The target is a DUF4219 domain-containing protein from Verticillium.

Target sequence: MATIAYEPLPQLRGPQNYRVWKARMHQVLASQGLIDRLQGNDSYYDSSAQHLDALALQAAEQRAFALLLASISDQVLERLLYLGWSSDSRNAFLLWKAVEELSARGML

Starting nanobody (VHH), numbered sequentially rather than by an antibody scheme: EVQLVESGGGLVQPGGSLTLSCAASGFTFSSSDMAWYRQAPGKKRELVAYILRRGLSVYMDSVKGRFTISRDNAKNSVYLQMNSLRAEDTAVYYCAKTKDSNTYGLGASNFYWGQGTLVTVSS

A model of the two together, with the target as the first chain:
């Protein structure tokens, strides 16, 4: 039975909650078996060695990307869009690292 | 036709520096994301750094703080400044341009590739 213990998806609002957001999103992705989507190189990995078909890998990438995108406030997303980020890239690693870079540059 | 020509590779000692260049043609450079990848012998090609069309850059953890990707839209060029080089950085380095299609992932089929330039870090 789904319970009231459901934790809401954390929301990145800016630099003051980045470290907490990062820790919580890492846990959200890990709990759903999606943490490998944050490694970058796995997005072009040959799935035949993993007993995965292309559909399963694509679904994992899309879910990880959707969760990350939904966890980012409109304000942070607007800054990414201004800098040329596009949802057409649909890559969880790229989004994860782009947010990290905004934080490091003081631009969240 | 998309063309990417890398240059600047060579032999360098550990701790040294090297700048790679990629001259791009055949597309609207200022509207494209660009990347550097590398492939060491016997290993898969891996991302090094990615730069968005408006200059925001991201790095793999293994090179962050040592490498800098940059672009010059007036020269249709992308660069990789490599500092504090280590033996593990030895690889063929490839310039990459994202395809304009609505595809997902950083898989090799999502990019156009240059021919590569060899970087050897050896004492």
């Amino acid at each position: 039975m789904a319970t009231i213990a459901y934790e809401p998806l954390p929301q990145l609002r800016g630099p003051q909650n980045y470290r907490v957001w990062k820790a919580r999103m890492h846990q959200v992705l890990a709990s759903q078996g999606l943490i490998d989507r944050l490694q970058g190189n796995d997005s072009y990995y040959d799935s035949s060695a993993q007993h995965l078909d292309a559909l399963a890998l694509q679904a994992a990438e899309q879910r990880a990307f959707a969760l990350l995108l939904a966890s980012i406030s409109d304000q942070v997303l607007e800054r990414l869009l201004y800098l040329g980020w596009s949802s057409d890239s649909r890559n969880a690693f790229l989004l994860w690292k782009a947010v990290e870079e905004l934080s490091a540059r003081g631009m969240l | 036709e998309v063309q990417l020509v890398e240059s600047g590779g060579g032999l360098v000692q550990p701790g040294g520096s090297l700048t790679l260049s990629c001259a791009a043609s055949g597309f609207t450079f200022s509207s494209s994301d660009m990347a550097w990848y590398r492939q060491a012998p016997g290993k898969k090609r891996e991302l090094v750094a990615y730069i968005l069309r408006r200059g925001l850059s991201v790095y793999m953890d293994s090179v962050k703080g040592r490498f800098t990707i940059s672009r010059d839209n007036a020269k249709n060029s992308v660069y990789l400044q490599m500092n504090s080089l280590r033996a593990e950085d030895t690889a063929v380095y490839y310039c990459a341009k994202t395809k304009d299609s609505n595809t997902y992932g950083l898989g090799a089929s999502n990019f156009y590739w240059g021919q590569g330039t060899l970087v050897t870090v050896s004492s």

All structures and effects on binding described here are computed predictions, not measurements.

## Round 1: V58Y/T103H

In the binder's CDR2, V58 rests against target K97 and A98, while T103 in CDR3 only grazes target D88 and S89. The pair ranks worse than the starting design, which remains the reference. Y58 adds contact with target L94, and H103 stays marginal. The larger ring may fit poorly against the target helix, but neither replacement is tested alone.

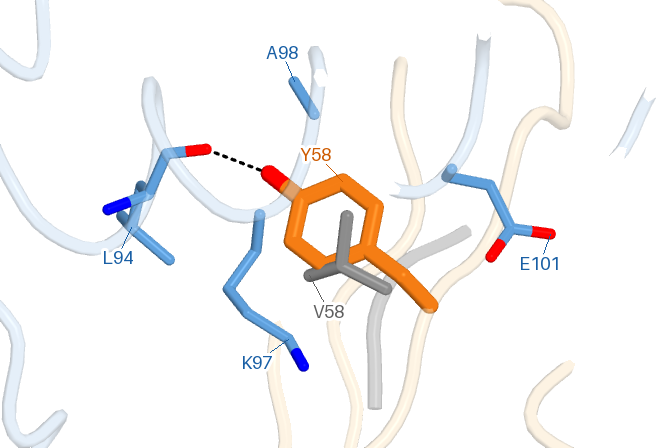
V58Y beside target L94, K97, A98 and E101, with the old side chain gray, the new one orange and target residues blue. The close-ups each come from a single predicted structure, whose polar contacts are dashed; the text follows the consensus of the predictions, so the two can differ.

## Round 2: L106D

L106 in CDR3 lies against N91 in a target loop. With aspartate here, the design ranks about the same and the reference stays. D106 hardly reaches target N91, suggesting that the leucine's contact contributes little.

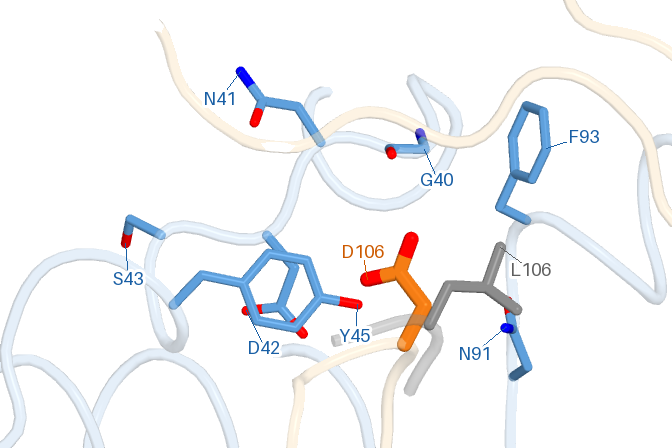
L106D near target N41, D42, N91 and F93.

## Round 3: R54V

The CDR2 residue R54 hydrogen-bonds to the backbone of target Y82 and leans on target L83 and G84. Valine ranks worse and is dropped. It preserves the packing, but its side chain cannot hydrogen-bond. The cost may come from that loss or from placing a β-branched residue in this loop.

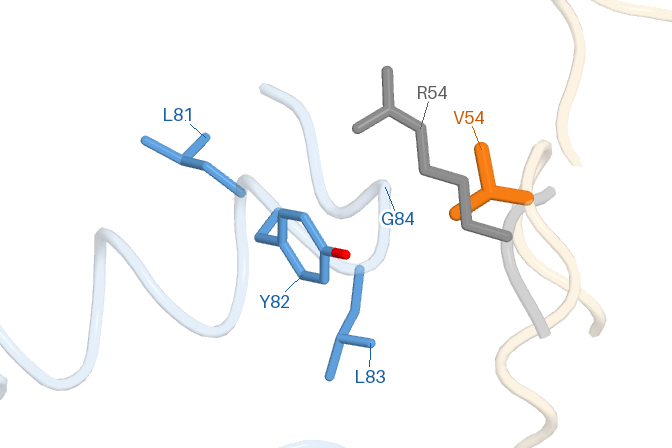
R54V beside target L81, Y82, L83 and G84.

## Round 4: L52Y

L52, also in CDR2, touches W85 in a target loop. The replacement ranks better, and L52Y becomes the reference. Y52 sits against target G84 and W85 and hydrogen-bonds to the latter, while the backbone of binder L106 gains a bond to target D42. Tyrosine probably suits this loop because it combines a broad packing surface with a polar tip.

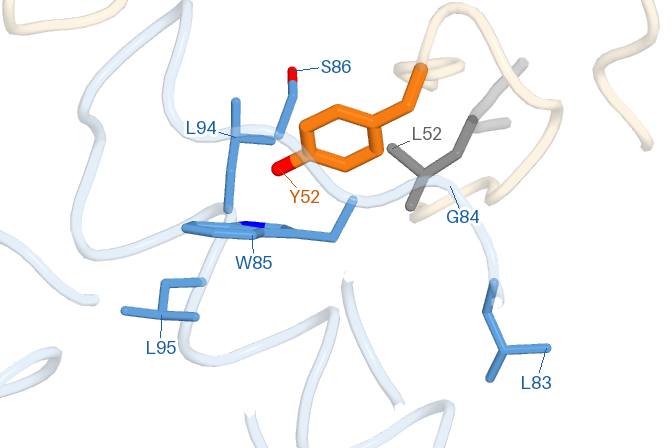
L52Y with target G84, W85, S86 and L94.

## Round 5: D100N

D100 in CDR3 has no lasting contact with the target. Swapping it for its neutral amide leaves the ranking essentially unchanged, so the reference keeps aspartate. N100 brushes target D88, and the bond from binder L106 to target D42 disappears. Removing the charge brings no evident benefit in this background.

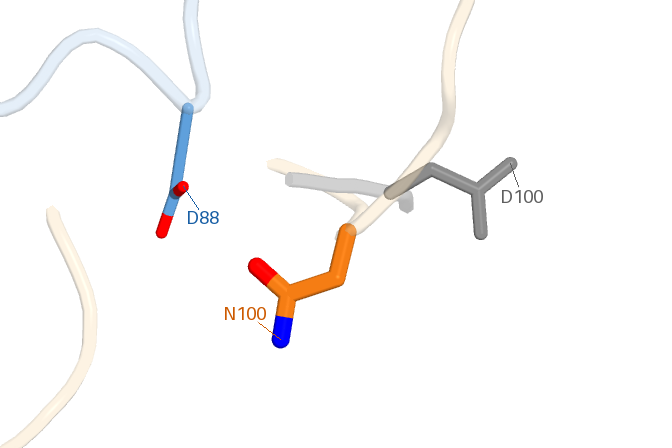
D100N near target D88.

## Round 6: S109G

S109 is another CDR3 residue without a regular target partner. The glycine variant ranks level with the reference and is not kept. G109 is equally detached, so the loop seems to tolerate losing this side chain.

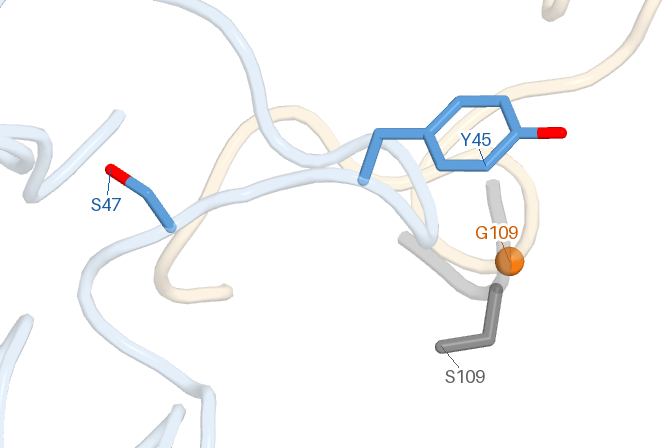
S109G with target Y45 and S47.

## Round 7: Y104H

Y104 in CDR3 lies across target helix residues E61, Q62 and F65, and both touches and hydrogen-bonds to target R90. Histidine ranks about the same, leaving tyrosine in place. H104 contacts target Q58, Q62 and R90 without the hydrogen bond, while binder N102 and L106 lose their links to target R90 and D42, respectively. A smaller ring appears sufficient here.

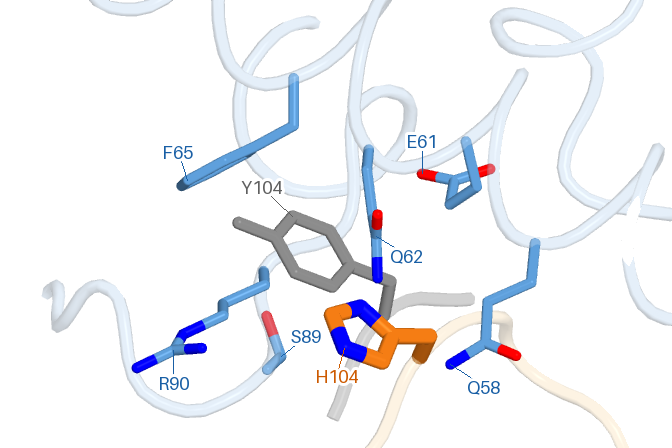
Y104H among target Q58, E61, Q62, F65 and R90.

## Round 8: N102Y

The binder's N102, in CDR3, rests on target R90. Tyrosine makes no real difference to the ranking and is set aside. Y102 meets the same arginine, so the added bulk finds no new partner. Elsewhere, binder L106 gains target F93 but loses its bond to target D42, and binder M60 parts from target G40.

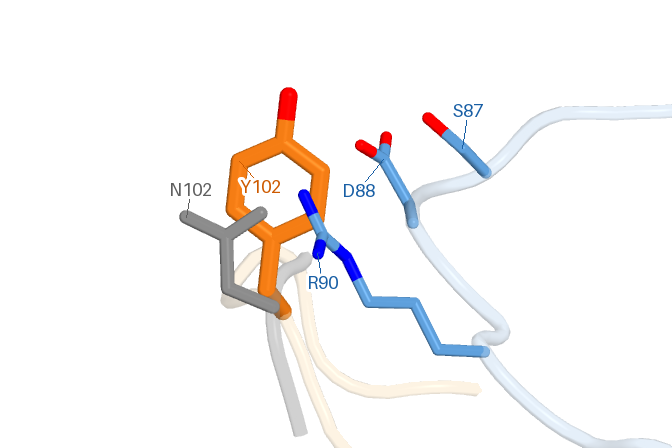
N102Y beside target S87, D88 and R90.

## Round 9: T98F

T98, near the start of CDR3, makes no sustained contact with the target. Phenylalanine ranks better, making L52Y/T98F the reference. Its ring reaches target D88 and S89, and the backbones of binder S101 and G105 gain hydrogen bonds to target R90. Binder R54 and N102 lose contact with target G84 and R90, respectively. The ring likely fills space that threonine leaves empty and may help settle CDR3 against the target loop.

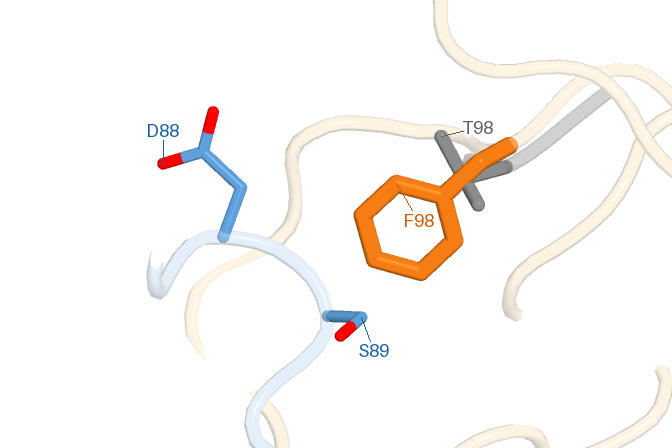
T98F beside target D88 and S89.

## Round 10: L56W

L56 in CDR2 nestles against target L83, G84 and W85. With tryptophan the design ranks far worse, and leucine stays. W56 keeps those neighbors and extends to target A98, E101 and L102, while the backbone bond between binder G105 and target R90 is lost. The wider contact does not help, perhaps because the indole is too bulky to fit without shifting the binder.

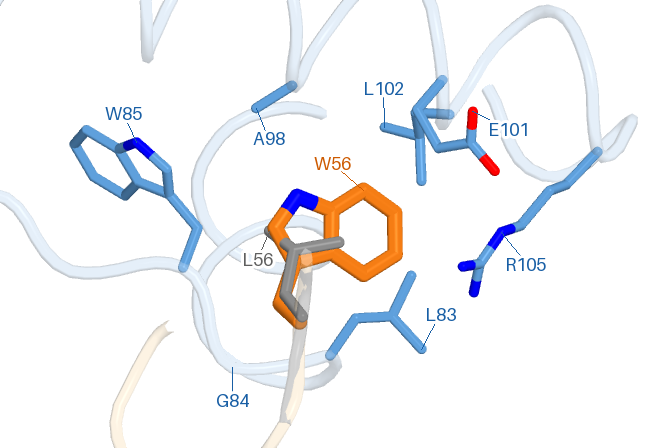
L56W among target L83, W85, A98, E101 and L102.

## Round 11: S109T

Binder S109 still has no consistent partner on the target. Threonine ranks on a par with the reference and is not carried forward. It skims target S47 and S48, and binder R54 regains target G84. Together with the glycine result, this suggests a peripheral position.

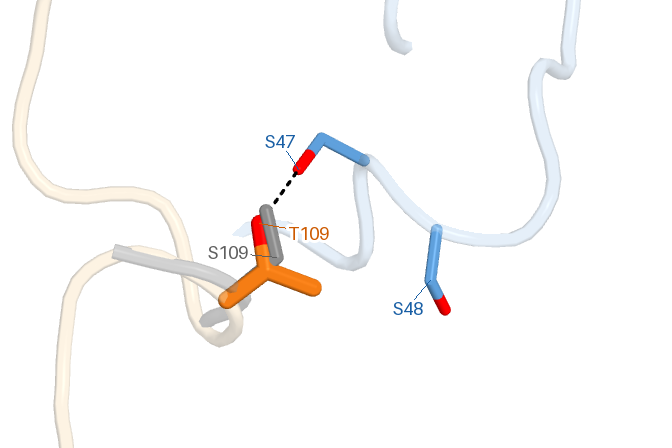
S109T near target S47 and S48.

## Round 12: Y52H

In the reference, binder Y52 hydrogen-bonds to target W85 and lies against both that residue and target S86. Histidine ranks worse, so tyrosine is retained. H52 still touches target W85 but bonds to the target S86 backbone instead. Binder R54, L56 and L106 gain contacts, while binder G105 loses its bond to target R90. The shorter ring probably cannot reproduce tyrosine's combination of packing and bonding.

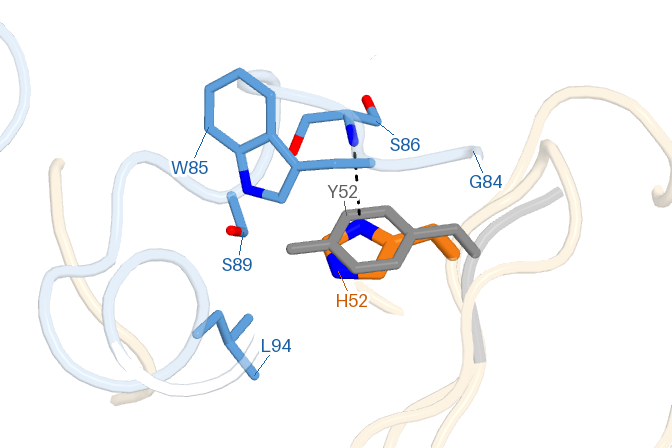
Y52H with target G84, W85 and S86.

## Round 13: Y50L

Y50 in CDR2 presses against L94 on a target helix. This variant ranks far worse and is discarded. L50 still meets target L94, but binder Y52 loses target S86, and binder S101 and G105 lose their backbone bonds to target R90. The tyrosine may therefore support the surrounding interface in a way that a smaller aliphatic side chain cannot.

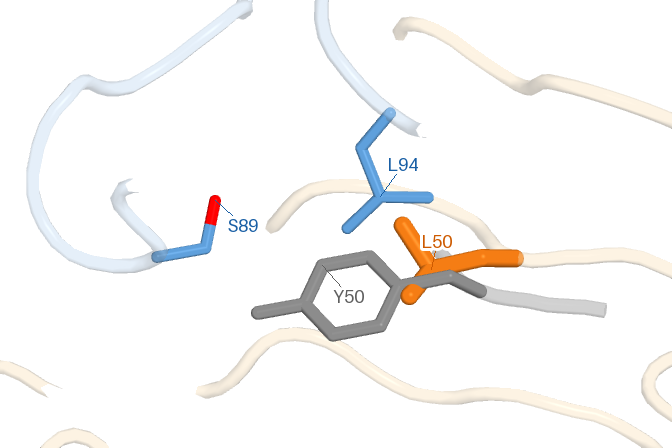
Y50L beside target S89 and L94.

## Round 14: T103N

Binder T103 makes only glancing contact with target Q58 and R90. The ranking hardly moves with asparagine, and the reference stands. N103 sits more firmly against target Q58 and its backbone bonds to target R90, while binder G105 loses its bond to that arginine. These changes may simply offset each other.

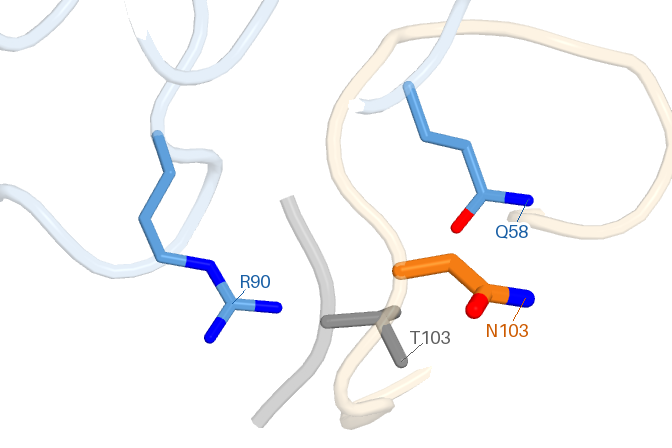
T103N near target Q58 and R90.

## Round 15: R54G/D100N

Binder R54 now hydrogen-bonds to the backbone of target L81, and binder D100 lies close to the similarly charged target D88. Together the replacements rank better, and both enter the reference. G54 lightly touches target L83 and G84, as N100 does target D88. Binder R53 and L56 gain contact with target D88 and A98, respectively, although binder D33 now approaches target D88 and binder G105 loses its bond to target R90.

Glycine may allow a loop shape that valine disfavors, and asparagine may relieve a repulsion not seen in round 5. Neither is tested alone in this background, so the credit cannot be assigned.

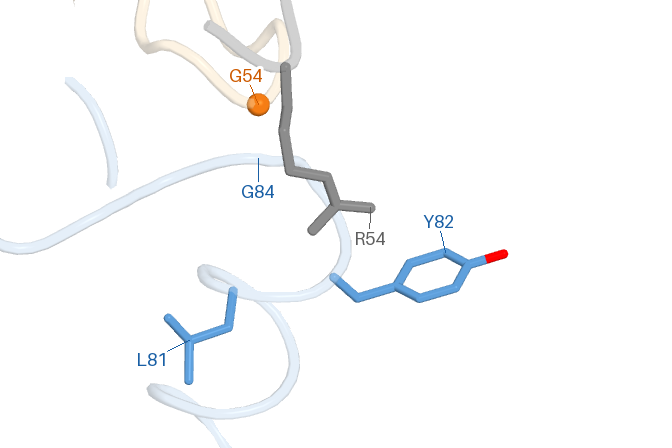
R54G beside target L81, Y82 and G84.

## Round 16: Y52Q/Y104W

Binder Y52 touches target W85 and S86, with a hydrogen bond to the former, while binder Y104 contacts target Q58, E61, Q62 and R90. The combination ranks worse, and neither replacement is kept. Q52 still touches target W85 but bonds to the target S86 backbone, and W104 adds target F65. Binder K64 switches its salt bridge from target E101 to E100. The resemblance to Y52H points toward position 52, though the tryptophan could also contribute.

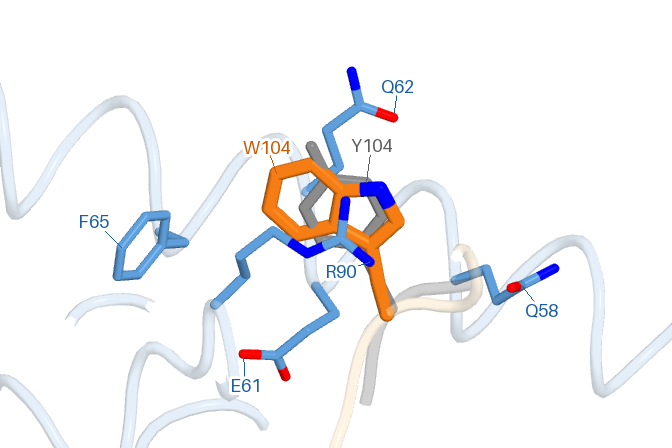
Y104W among target Q58, E61, Q62, F65 and R90.

## Round 17: N110F

N110 in CDR3 does not reliably reach the target. Phenylalanine ranks neither better nor worse, and the reference is unchanged. F110 just grazes target Y45 and Q58, probably too lightly to matter. Binder N102 takes over from S101 in bonding to target R90, and binder R53 loses its packing against target D88.

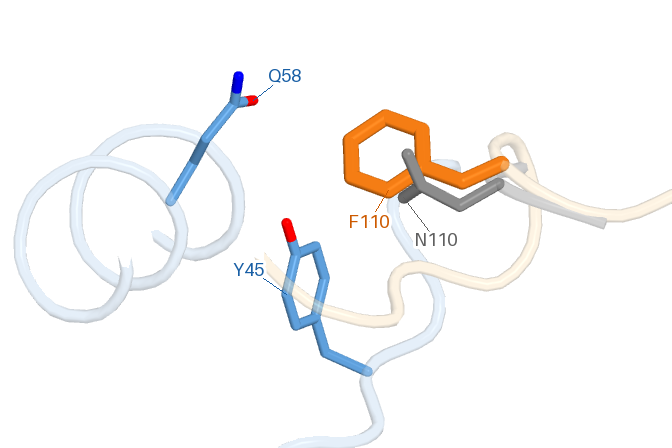
N110F near target Y45 and Q58.

## Round 18: L56F

Binder L56 now contacts target L83, G84, W85 and A98. The phenylalanine variant ranks alongside the reference, which keeps leucine. F56 holds those contacts and adds target L80 and E101. The site seems to accept a single ring without rewarding it, although the comparison with tryptophan spans different backgrounds.

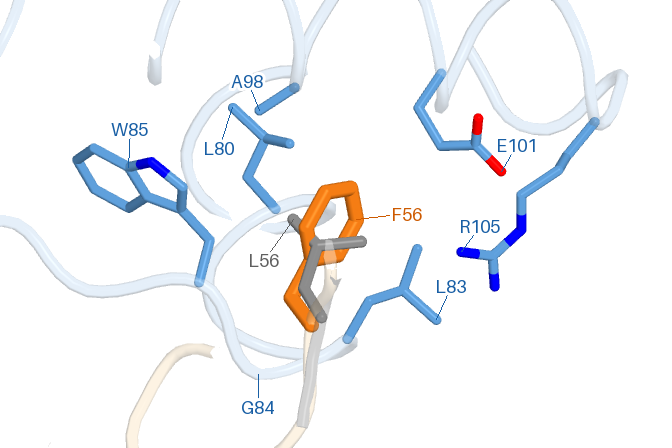
L56F among target L80, L83, W85, A98 and E101.

## Round 19: L56P/F98Y

Binder L56 spans target L83, G84, W85 and A98, and binder F98 covers target D88 and S89. Replacing both yields a design that ranks far worse, so the reference holds. P56 retains only target G84, while Y98 contacts target S89 and bonds to its backbone. Binder R53 shifts from target D88 to S86, and binder S101 loses its bond to target R90. Proline's lost packing and constrained backbone are a plausible cause, but the two effects are not separated.

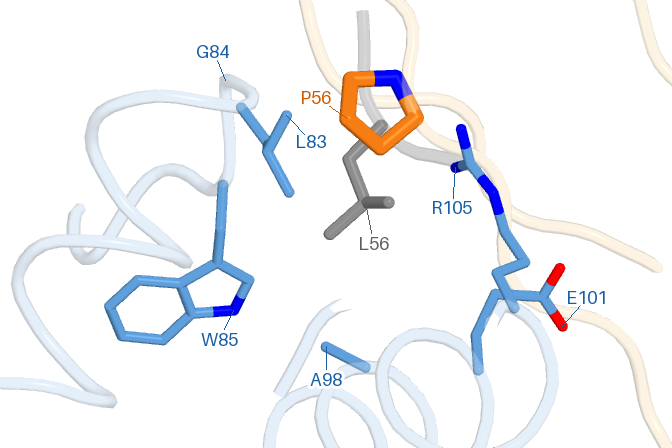
L56P with target L83, G84, W85 and A98.

## The resulting design

The best design overall is the round 15 variant, L52Y/R54G/T98F/D100N. It ranks far better than the start, and its interface is predicted with confidence.

Final sequence: EVQLVESGGGLVQPGGSLTLSCAASGFTFSSSDMAWYRQAPGKKRELVAYIYRGGLSVYMDSVKGRFTISRDNAKNSVYLQMNSLRAEDTAVYYCAKFKNSNTYGLGASNFYWGQGTLVTVSS

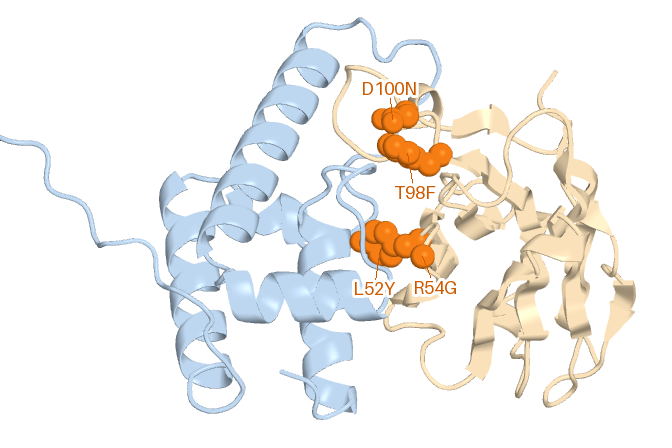
The final complex, with the target pale blue, the binder pale orange and the side chains that differ from the start as orange spheres.

## What this target wants from a binder

The predictions favor a CDR2 that fits closely against target residues 83–86 and the helix bearing target L94 and A98. Tyrosine is preferred at binder position 50, against target L94, and at position 52, where it hydrogen-bonds to target W85. Binder position 56 suits leucine or phenylalanine. Valine remains at binder position 58, though it is challenged only in a pair.

Around target D88, S89 and R90, the predictions favor phenylalanine at binder position 98, accompanied by CDR3 backbone bonds to the arginine. Glycine at binder position 54 and neutral asparagine at 100 are favored together, with binder R53 forming a salt bridge to target D88. The framework also makes modelled contacts that no round tests: binder E46 and L47 bond to target N41, binder L47 and M60 meet target F93, and binder D61 and K64 pair with target K97 and E101.

The replacements to avoid are Y50L, L56W and L56P/F98Y above all, followed by Y52H, R54V, V58Y/T103H and Y52Q/Y104W. The single replacements tried at binder positions 102, 103, 104, 106, 109 and 110 leave predicted binding about the same. Reaching more target residues is not enough by itself, and the predictions appear to reward a side chain whose size and polarity match its site.